# Mutating a minibinder against an Oligoflexus DUF6151 family protein

The target is a DUF6151 family protein from Oligoflexus.

Target sequence: MQDVISLQCQCGALRGQLTGLARSRAQRIVCLCDDCQAFAHYLGRAQDILDANAGTDVYPVYPAQIMLTQGVEHLRCLRLTAKGMLRWYAGCCRTPIGNCMAQPRMPYVGMIHCIMNHAQDGTTHEAALGPVHSRVQGKFGIGPLPPGTYEKAPLSLILITIRFLTIGWIKGRHQPSPFFDEKTGRPRVEPYILTPDERENLRKFCGPA

Starting binder sequence: VDEILRLFIAALYIFIKEFIDDTDDDDEDFKEMLEELKEIYELAESADNDEVEKLLKKFFKKYSDEIQYIIKNFLF

Co-folded model of the target and the binder:
């Protein structure tokens, strides 16, 4: 397991790193849900983001493990609905970064594979993070799904996630965060919230693509 | 019951409560969920690990739909 992963958007303007990964193990997940698919289509990058089954490769980290070192002025935030997750991306080239709840005390960011620059680190995604633990939300997947794909989150993933959150809360790993202003608790970039029509228009791409 | 198991129950309570606060959801099912977890946490002080684990398995089965909704919409 690699301890540090270089972060870089596609055009190179936004950069950073993930740190401490060897000491805080998480589980690599492929999420097939309609919201992850909609985000990929909103960015116009579905071909780069989504796998053959329209899944997004996600790795959970604590906010404290994320350091954005260059190009933070390109940081943008989307909400698919007024009550949805904050979905972060680099506005310069529409590279997705990760997703989190609008609650700044929640120590969980689902990092999206596209922001990870494994080539700079001399490795691969599989070598750096290990195998996919589970494929979940299979109801929304496209095409023939791999064996073992779950329709919902399996209990093992739920338990591992609760353990991850527990450790993060004890150790205060929700801070520092590149996504929230520590004084106000608000997102450091005002989210753009899709209108209902914009959200609905994305659904037509989340069928048989 | 051991301290790790009690901490797990407390963390689960906080997770669900943060979700409810984030959504302004007044759904009585989520409030019942929180109250039942609080009861399990309190019973854990005097009960052994096996009793508490059985209660937690029953809790996860009873509130399966609510947990899956939270996971689907607010984690990933």
């Amino acid at each position: 397991m690699q301890d540090v992963i270089s972060l870089q958007c596609q055009c190179g303007a936004l950069r950073g790193q993930l740190t401490g990964l060897a000491r805080s193990r998480a589980q690599r997940i492929v999420c097939l849900c309609d919201d992850c698919q909609a985000f990929a289509h909103y960015l116009g990058r579905a071909q780069d983001i989504l796998d053959a089954n329209a899944g997004t490769d996600v790795y959970p980290v604590y906010p404290a493990q994320i350091m954005l070192t260059q190009g933070v002025e390109h940081l943008r935030c989307l909400r698919l609905t007024a009550k949805g997750m904050l979905r972060w991306y680099a506005g310069c080239c529409r590279t997705p970064i990760g997703n989190c709840m609008a609650q700044p005390r929640m120590p969980y960011v689902g990092m999206i594979h596209c922001i990870m620059n494994h080539a700079q680190d001399g490795t691969t995604h599989e070598a750096a993070l290990g195998p996919v633990h589970s494929r979940v939300q299979g109801k929304f997947g496209i095409g023939p799904l791999p064996p073992g794909t779950y329709e919902k989150a399996p209990l093992s993933l739920i338990l591992i996630t609760i353990r991850f959150l527990t450790i993060g809360w004890i150790k205060g790993r929700h801070q520092p965060s590149p996504f929230f202003d520590e004084k106000t608790g608000r997102p450091r970039v005002e989210p753009y919230i899709l209108t209902p029509d914009e959200r609905e228009n994305l659904r037509k791409f989340c069928g048989p693509a | 019951v051991d301290e790790i198991l009690r901490l797990f129950i407390a963390a689960l309570y906080i997770f669900i409560k943060e979700f409810i606060d984030d959504t302004d959801d007044d759904d009585e099912d989520f409030k019942e969920m929180l109250e039942e977890l609080k009861e399990i946490y309190e019973l854990a002080e005097s009960a052994d690990n096996d009793e508490v684990e059985k209660l937690l398995k029953k809790f996860f089965k009873k509130y399966s739909d609510e947990i899956q909704y939270i996971i689907k919409n607010f984690l990933f």

Every structure described here, and every gain, loss or neutral result, is computed rather than measured.

## F76Y

The binder's last residue, F76, sits in a loop against target I29 and C31. Changing it to tyrosine leaves the ranking about the same, so the starting design remains the reference, the best design so far and the parent of the next mutant. Y76 keeps target C31 but loses I29, while binder D22 gains a hydrogen bond to the backbone of target Q103. The added hydroxyl seems to bring no net benefit.

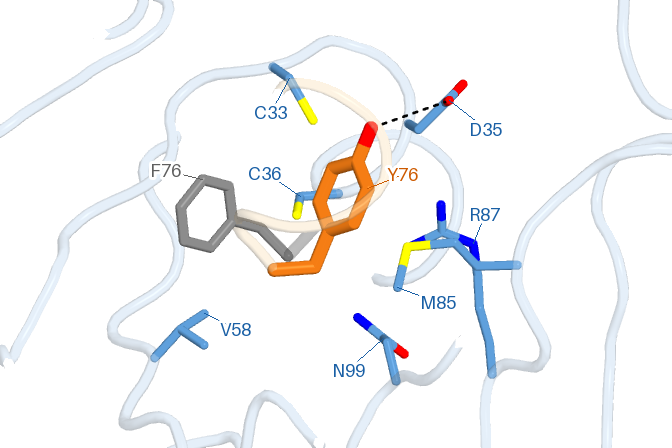
F76Y, with the old side chain in gray, the new one in orange and target residues, including C33, C36 and M85, in blue. Here and below, any dashes link polar atoms that lie close in one sampled model; the description keeps to bonds found in a majority of the models.

## I67A

I67, on binder helix 3, only grazes target I158. The alanine mutant scores below the reference and is dropped. A67 makes no lasting contact with the target, and binder L7 on helix 1 loses its hold on target T166. The small original contact hardly explains the penalty; perhaps the isoleucine also helps position the binder's helices.

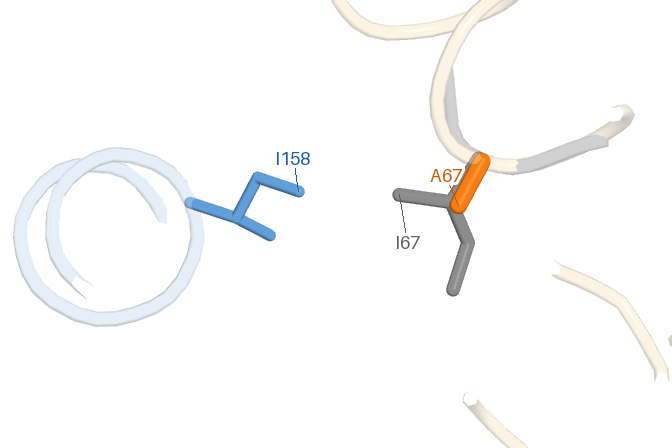
I67A shown with target I158.

## F15I and T23D

Both mutations are on binder helix 1, where F15 rests against target M106, I162 and L165, and T23 brushes target K83. The pair is predicted to be tolerated, without improving on the reference, and is not kept.

I15 retains target M106 and L165 but loses I162. D23 has no persistent partner, although its binder neighbor D24 forms a salt bridge with target K83. Binder L7 and D22 lose contact with target T166 and M101, respectively. An aliphatic side chain appears adequate at position 15, though gains and losses may be canceling.

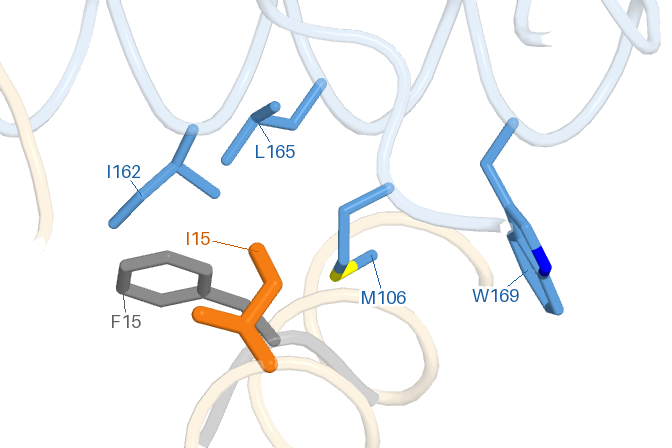
F15I among target M106, I162, L165 and W169.

## L12A

Here alanine replaces binder L12, a helix 1 residue in marginal contact with target I162. The mutant ranks level with the reference, which stays in place. A12 no longer reaches the target, and binder K72 loses its salt bridge to target D35. Neither interaction seems essential in this background.

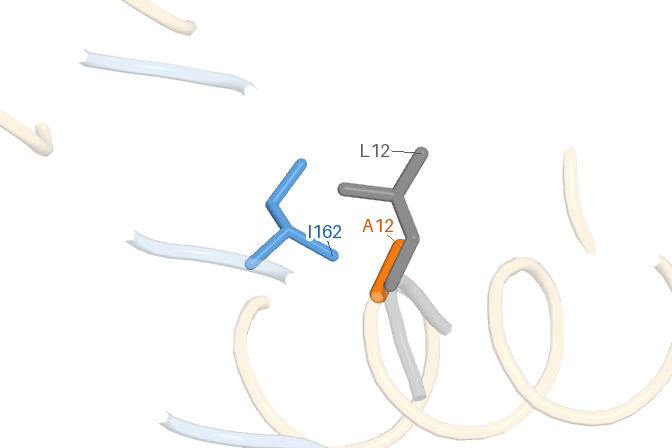
L12A shown with target I162.

## D65A

D65 on binder helix 3 forms a salt bridge with target K152, and alanine removes its charge. By the score, the mutant is equivalent to the reference, so D65 stays. The bridge disappears and nothing replaces it. Charge pairs often give back little more than the cost of displacing water from them, which may be the case here.

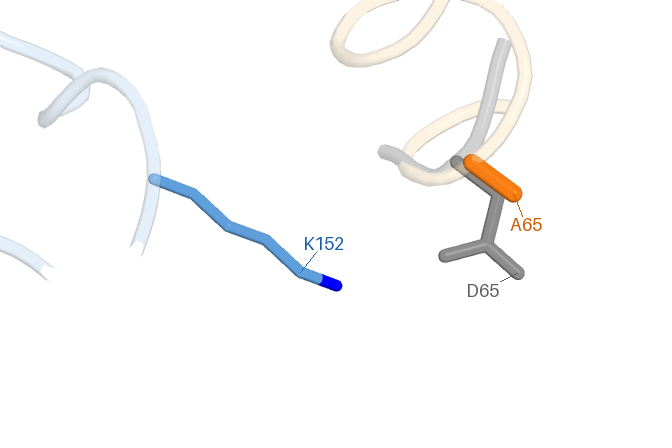
D65A shown with target K152.

## E18D and L75Y

This mutant shortens binder E18, which lies against target M106 from helix 1, and enlarges binder L75, which meets target Y108 from helix 3. It ranks far lower than the reference and is discarded. The binder can no longer be placed reliably, so there are no new contacts to interpret. Aspartate may be too short, or tyrosine too bulky, but the two effects cannot be separated.

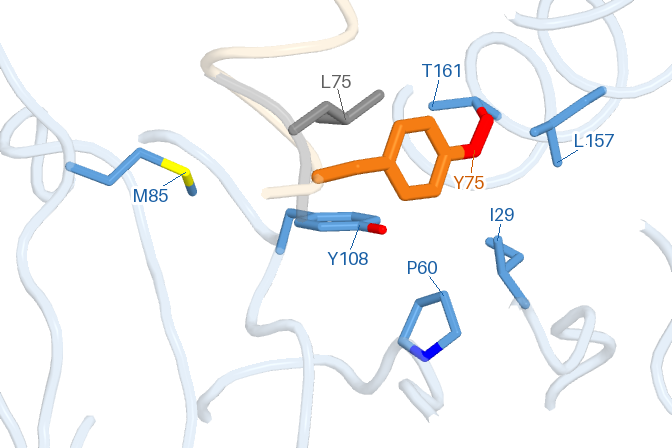
L75Y with target residues including I29, M85, Y108 and L157.

## I14M, Q68Y, N73Q and F74Q

On binder helix 1, I14 contacts target W169. On helix 3, Q68 lies along target K152 and hydrogen bonds to the backbone of A153, N73 skims target D35 and M85, and F74 rests on target M101. Mutating all four is predicted to be severely damaging, and the reference is unchanged.

No dependable binding geometry emerges. Losing the amide at binder position 68 or the aromatic ring at 74 could plausibly hurt, but no single mutation can be blamed.

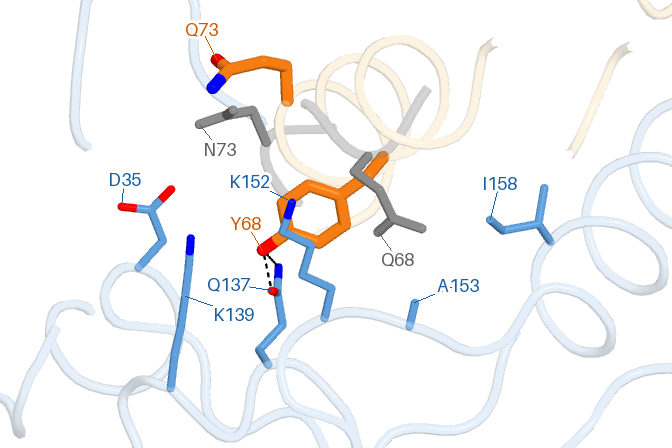
Q68Y and N73Q with target residues including D35, Q137, K152 and A153.

## D21L

Binder D21, on helix 1, has only a glancing contact with target Q103. With leucine there, the design scores about the same, and the mutation is not carried forward. L21 meets target Q103 just as lightly, suggesting that the extra hydrophobic surface finds little to bury itself against.

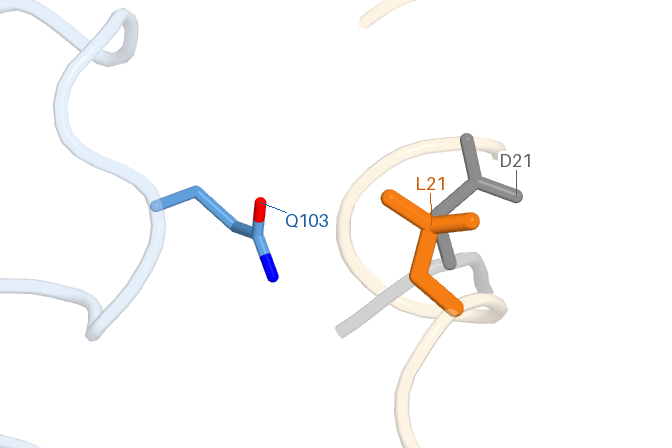
D21L shown with target Q103.

## E18Y

Tyrosine now replaces binder E18, the helix 1 glutamate that lies against target M106. This mutant ranks higher and becomes the reference.

Y18 keeps target M106, extends to Q103, R105 and W169, and hydrogen bonds to R105. Binder D22 gives up its contact with target Q103. Tyrosine probably suits this mixed patch because its ring offers a broad face to methionine, tryptophan and the arginine side chain, while its hydroxyl can still take a polar partner. As the only mutation, E18Y gets the credit.

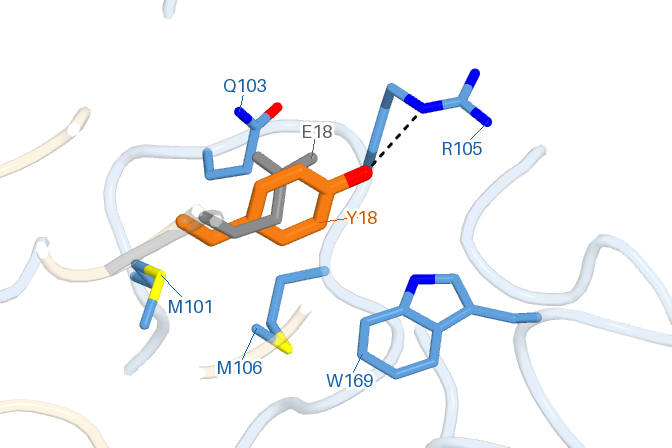
E18Y among target M101, Q103, R105, M106 and W169.

## F8M, I14P, F74Y and L75N

On binder helix 1, F8 contacts target L159 and I162, and I14 contacts target W169. On helix 3, F74 and L75 meet target M101 and Y108, respectively. The quadruple mutant is inferior by the score and is set aside.

M8 lies against target I162 and T166, P14 stays on target W169, and Y74 meets target M85 and M101. N75 contacts target C31 and M85, with a backbone hydrogen bond to target Y108. Elsewhere, binder L7 gains target I170, binder F60 gains target I162, and binder F15 trades target I162 for W169. Binder F76 loses both target I29 and C31.

New contacts evidently need not add up to a better design. Proline may strain helix 1, and asparagine may be too polar for position 75, but neither is tested alone.

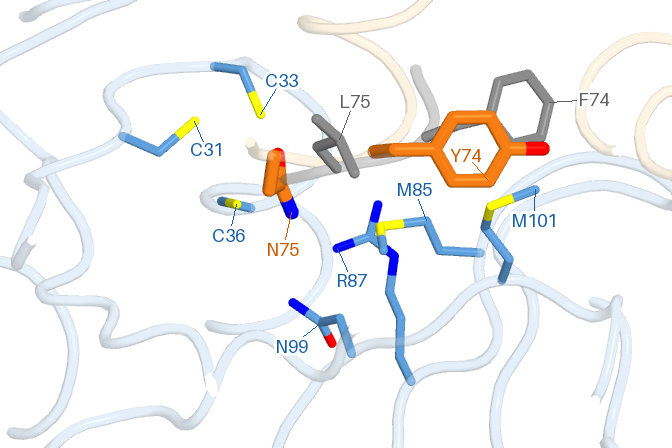
L75N and F74Y with target residues including C31, M85 and M101.

## L75D

Binder L75, the helix 3 partner of target Y108, changes to aspartate with no other mutation. The design is predicted to bind far worse, so leucine stays. The prediction does not settle on a trustworthy arrangement of the complex. A likely reason is that position 75 needs a nonpolar side chain: aspartate offers less hydrophobic surface, and its charge is costly to bury.

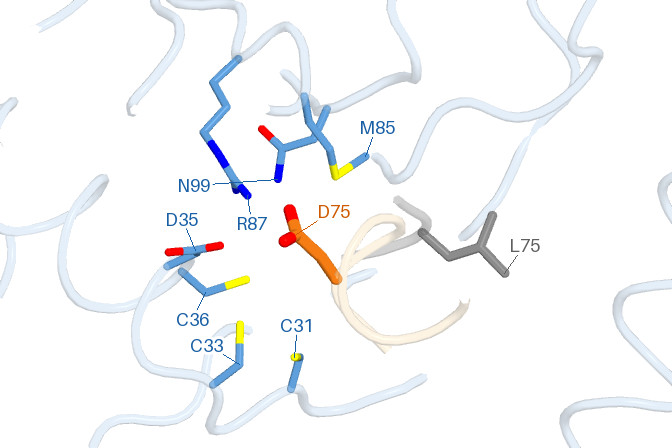
L75D laid onto the earlier design's pose, with target residues including C31, C33, D35 and M85.

## L7V

In the current reference, L7 on binder helix 1 makes only faint contact with target T166 and I170. Shortening it to valine is predicted to be neutral, and the mutation is not retained. V7 just reaches target T166 and no longer meets I170. There was probably little interaction to lose.

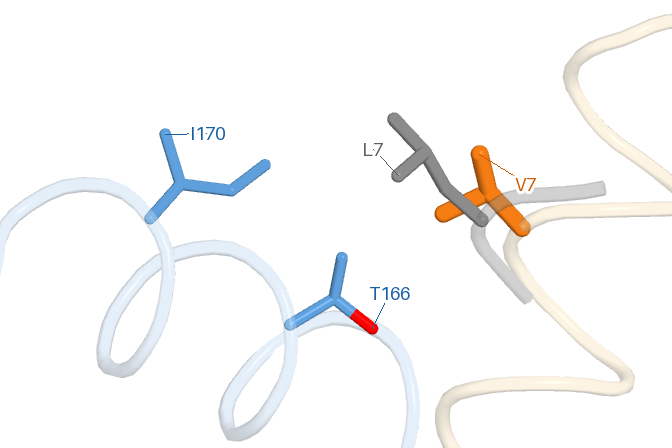
L7V shown with target T166 and I170.

## F74Y

This time F74Y is made alone, adding a hydroxyl to the binder helix 3 ring that rests on target M101. The mutant scores above the reference and replaces it, so F74Y joins E18Y.

Y74 keeps target M101, contacts G84 and hydrogen bonds to the G84 backbone. The likely benefit is a polar anchor on a target loop with the aromatic contact preserved. The same mutation was part of the lower-ranking mutant with F8M, I14P and L75N, which shows how a combination can conceal a useful change.

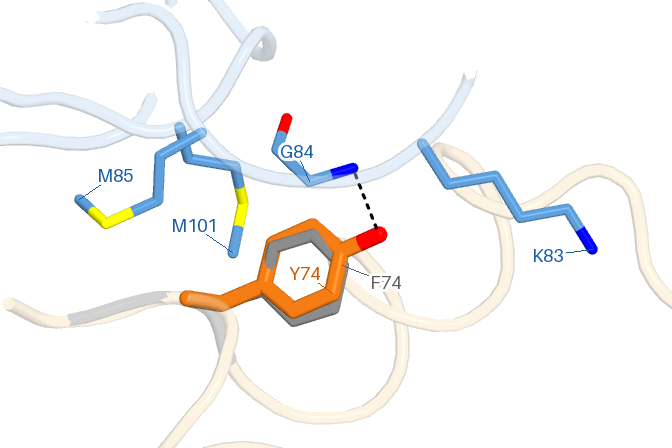
F74Y among target K83, G84, M85 and M101.

## A11G and F15L

Two residues on binder helix 1 become smaller: A11, which contacts target T166 and W169, and F15, which contacts target M106, I162 and L165. Together the mutations are predicted to be advantageous, and both enter the reference.

G11 only skims target I162, T166 and W169, while L15 holds target M106 and L165. Binder L7 and I67 settle against target I170 and I158, respectively, and binder T23 gains a backbone hydrogen bond to target K83. Binder I71 loses target A153, and binder L75 loses target T161.

The mutated residues themselves touch less, so their contacts do not explain the gain. The binder may seat a little differently as a whole. Isoleucine at 15 kept the same partners in a neutral mutant, and neither mutation here can be credited separately.

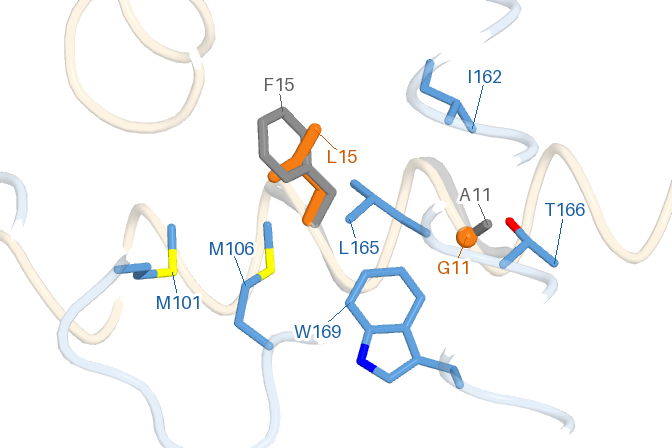
F15L and A11G with target residues including M106, I162, L165, T166 and W169.

## D21E and D22A

On binder helix 1, D21 now has no consistent target partner, and D22 lightly touches target A102. The double mutant ranks alongside the reference and is not adopted. E21 hydrogen bonds to target Q103, and A22 sits against target M101 and A102. These added loop contacts seem to be worth little overall.

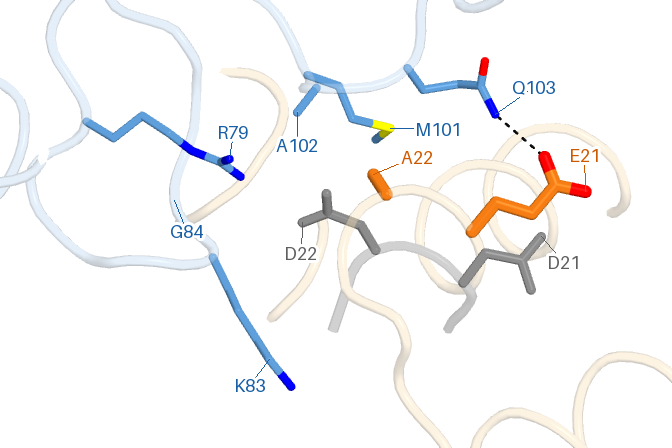
D22A and D21E with target residues including M101, A102 and Q103.

## L15Y, Y18P, F60W and L75A

On binder helix 1, L15 contacts target M106 and L165, and Y18 contacts target Q103, R105 and W169. On helix 3, F60 meets target L155 and L159, and L75 meets target M106 and Y108. With all four replaced, the design scores far below the reference and is rejected.

Its placement is too uncertain to assign contacts. Proline removes the useful tyrosine and may distort helix 1, alanine strips hydrophobic surface from position 75, and the larger rings at 15 and 60 could crowd the interface. Any of these might contribute.

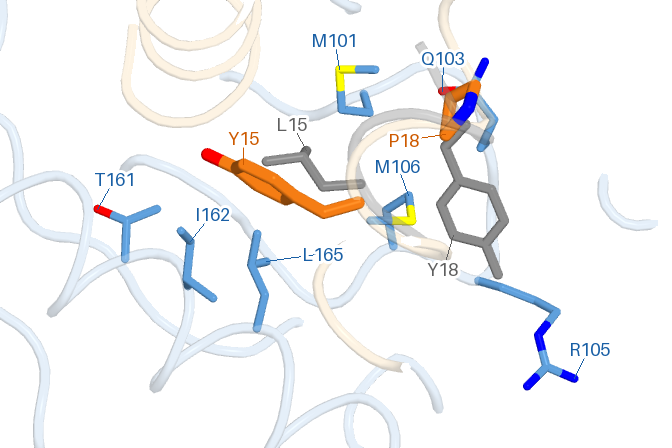
Y18P and L15Y with target residues including Q103, R105, M106 and L165.

## F19Y, D22A, I71F and L75I

F19 and D22 on binder helix 1 graze target M101 and A102, respectively. On helix 3, I71 contacts target I158, and L75 contacts target M106 and Y108. The combined mutant is superior by the score, and all four mutations are kept.

F71 spans target I158 and T161, I75 holds target Y108, and A22 rests on target M101, which Y19 still only brushes. Binder F60 gains target I162, while binder F76 loses target T161. The larger ring at 71 may fill space along the target helix, with isoleucine preserving the nonpolar character of 75. No mutation is isolated, however, and D22A was earlier part of a neutral pair.

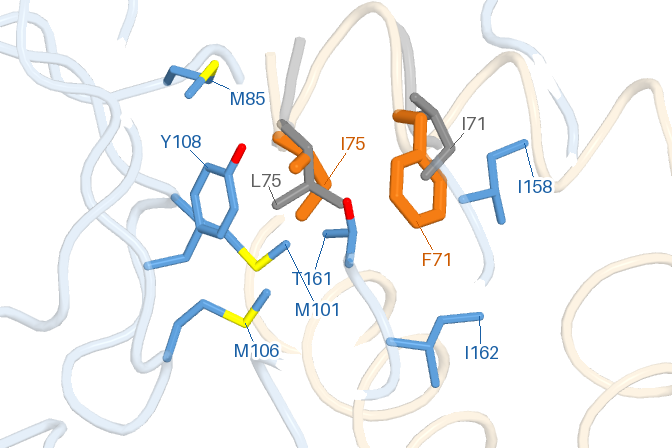
L75I and I71F with target residues including M106, Y108, I158 and T161.

## The final design and what this target wants

The best design overall carries A11G, F15L, E18Y, F19Y, D22A, I71F, F74Y and L75I. It ranks far higher than the starting design, and its interface is predicted with confidence.

Final binder sequence: VDEILRLFIAGLYILIKYYIDATDDDDEDFKEMLEELKEIYELAESADNDEVEKLLKKFFKKYSDEIQYIFKNYIF

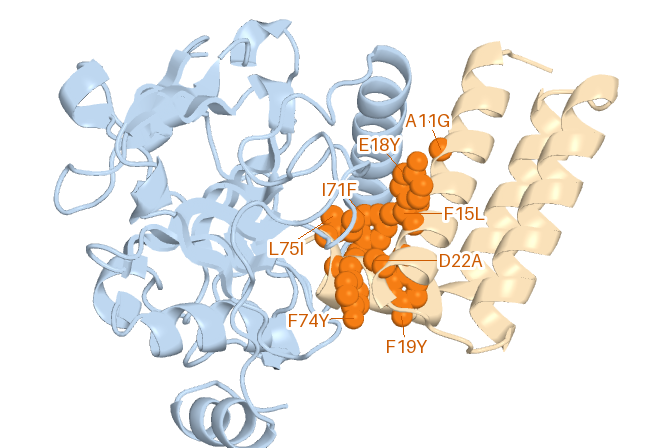
The whole final complex, with the target in pale blue, the binder in pale orange and side chains that differ from the start as orange spheres.

The predictions favor a hydrophobic face on binder helices 1 and 3 that covers the target's helical stretch from L155 to I170. Binder L7, F8, L12, I14, L15, F60, I67 and F71 supply it. Positions 7 and 12 tolerate trimming and 15 does not need a ring, but 67 does better with isoleucine than alanine. At the binder's end, position 76 accepts phenylalanine or tyrosine.

The clearest gains come from tyrosines that combine ring contact with a hydrogen bond. Binder Y18 engages target R105, and binder Y74 engages the target loop backbone, at G84 when introduced and at K83 in the final design. Binder Q68 also keeps its hydrogen bond to target A153, and binder K72 its salt bridge to target D34, though neither is mutated alone. Charge at binder positions 21 and 65 appears to matter little.

Binder position 75 favors a medium-sized aliphatic side chain, leucine or isoleucine, against target Y108. The predictions argue strongly against aspartate there. Tyrosine, asparagine and alanine at 75, and prolines in helix 1, are also best avoided, although the evidence against them comes only from combined mutants.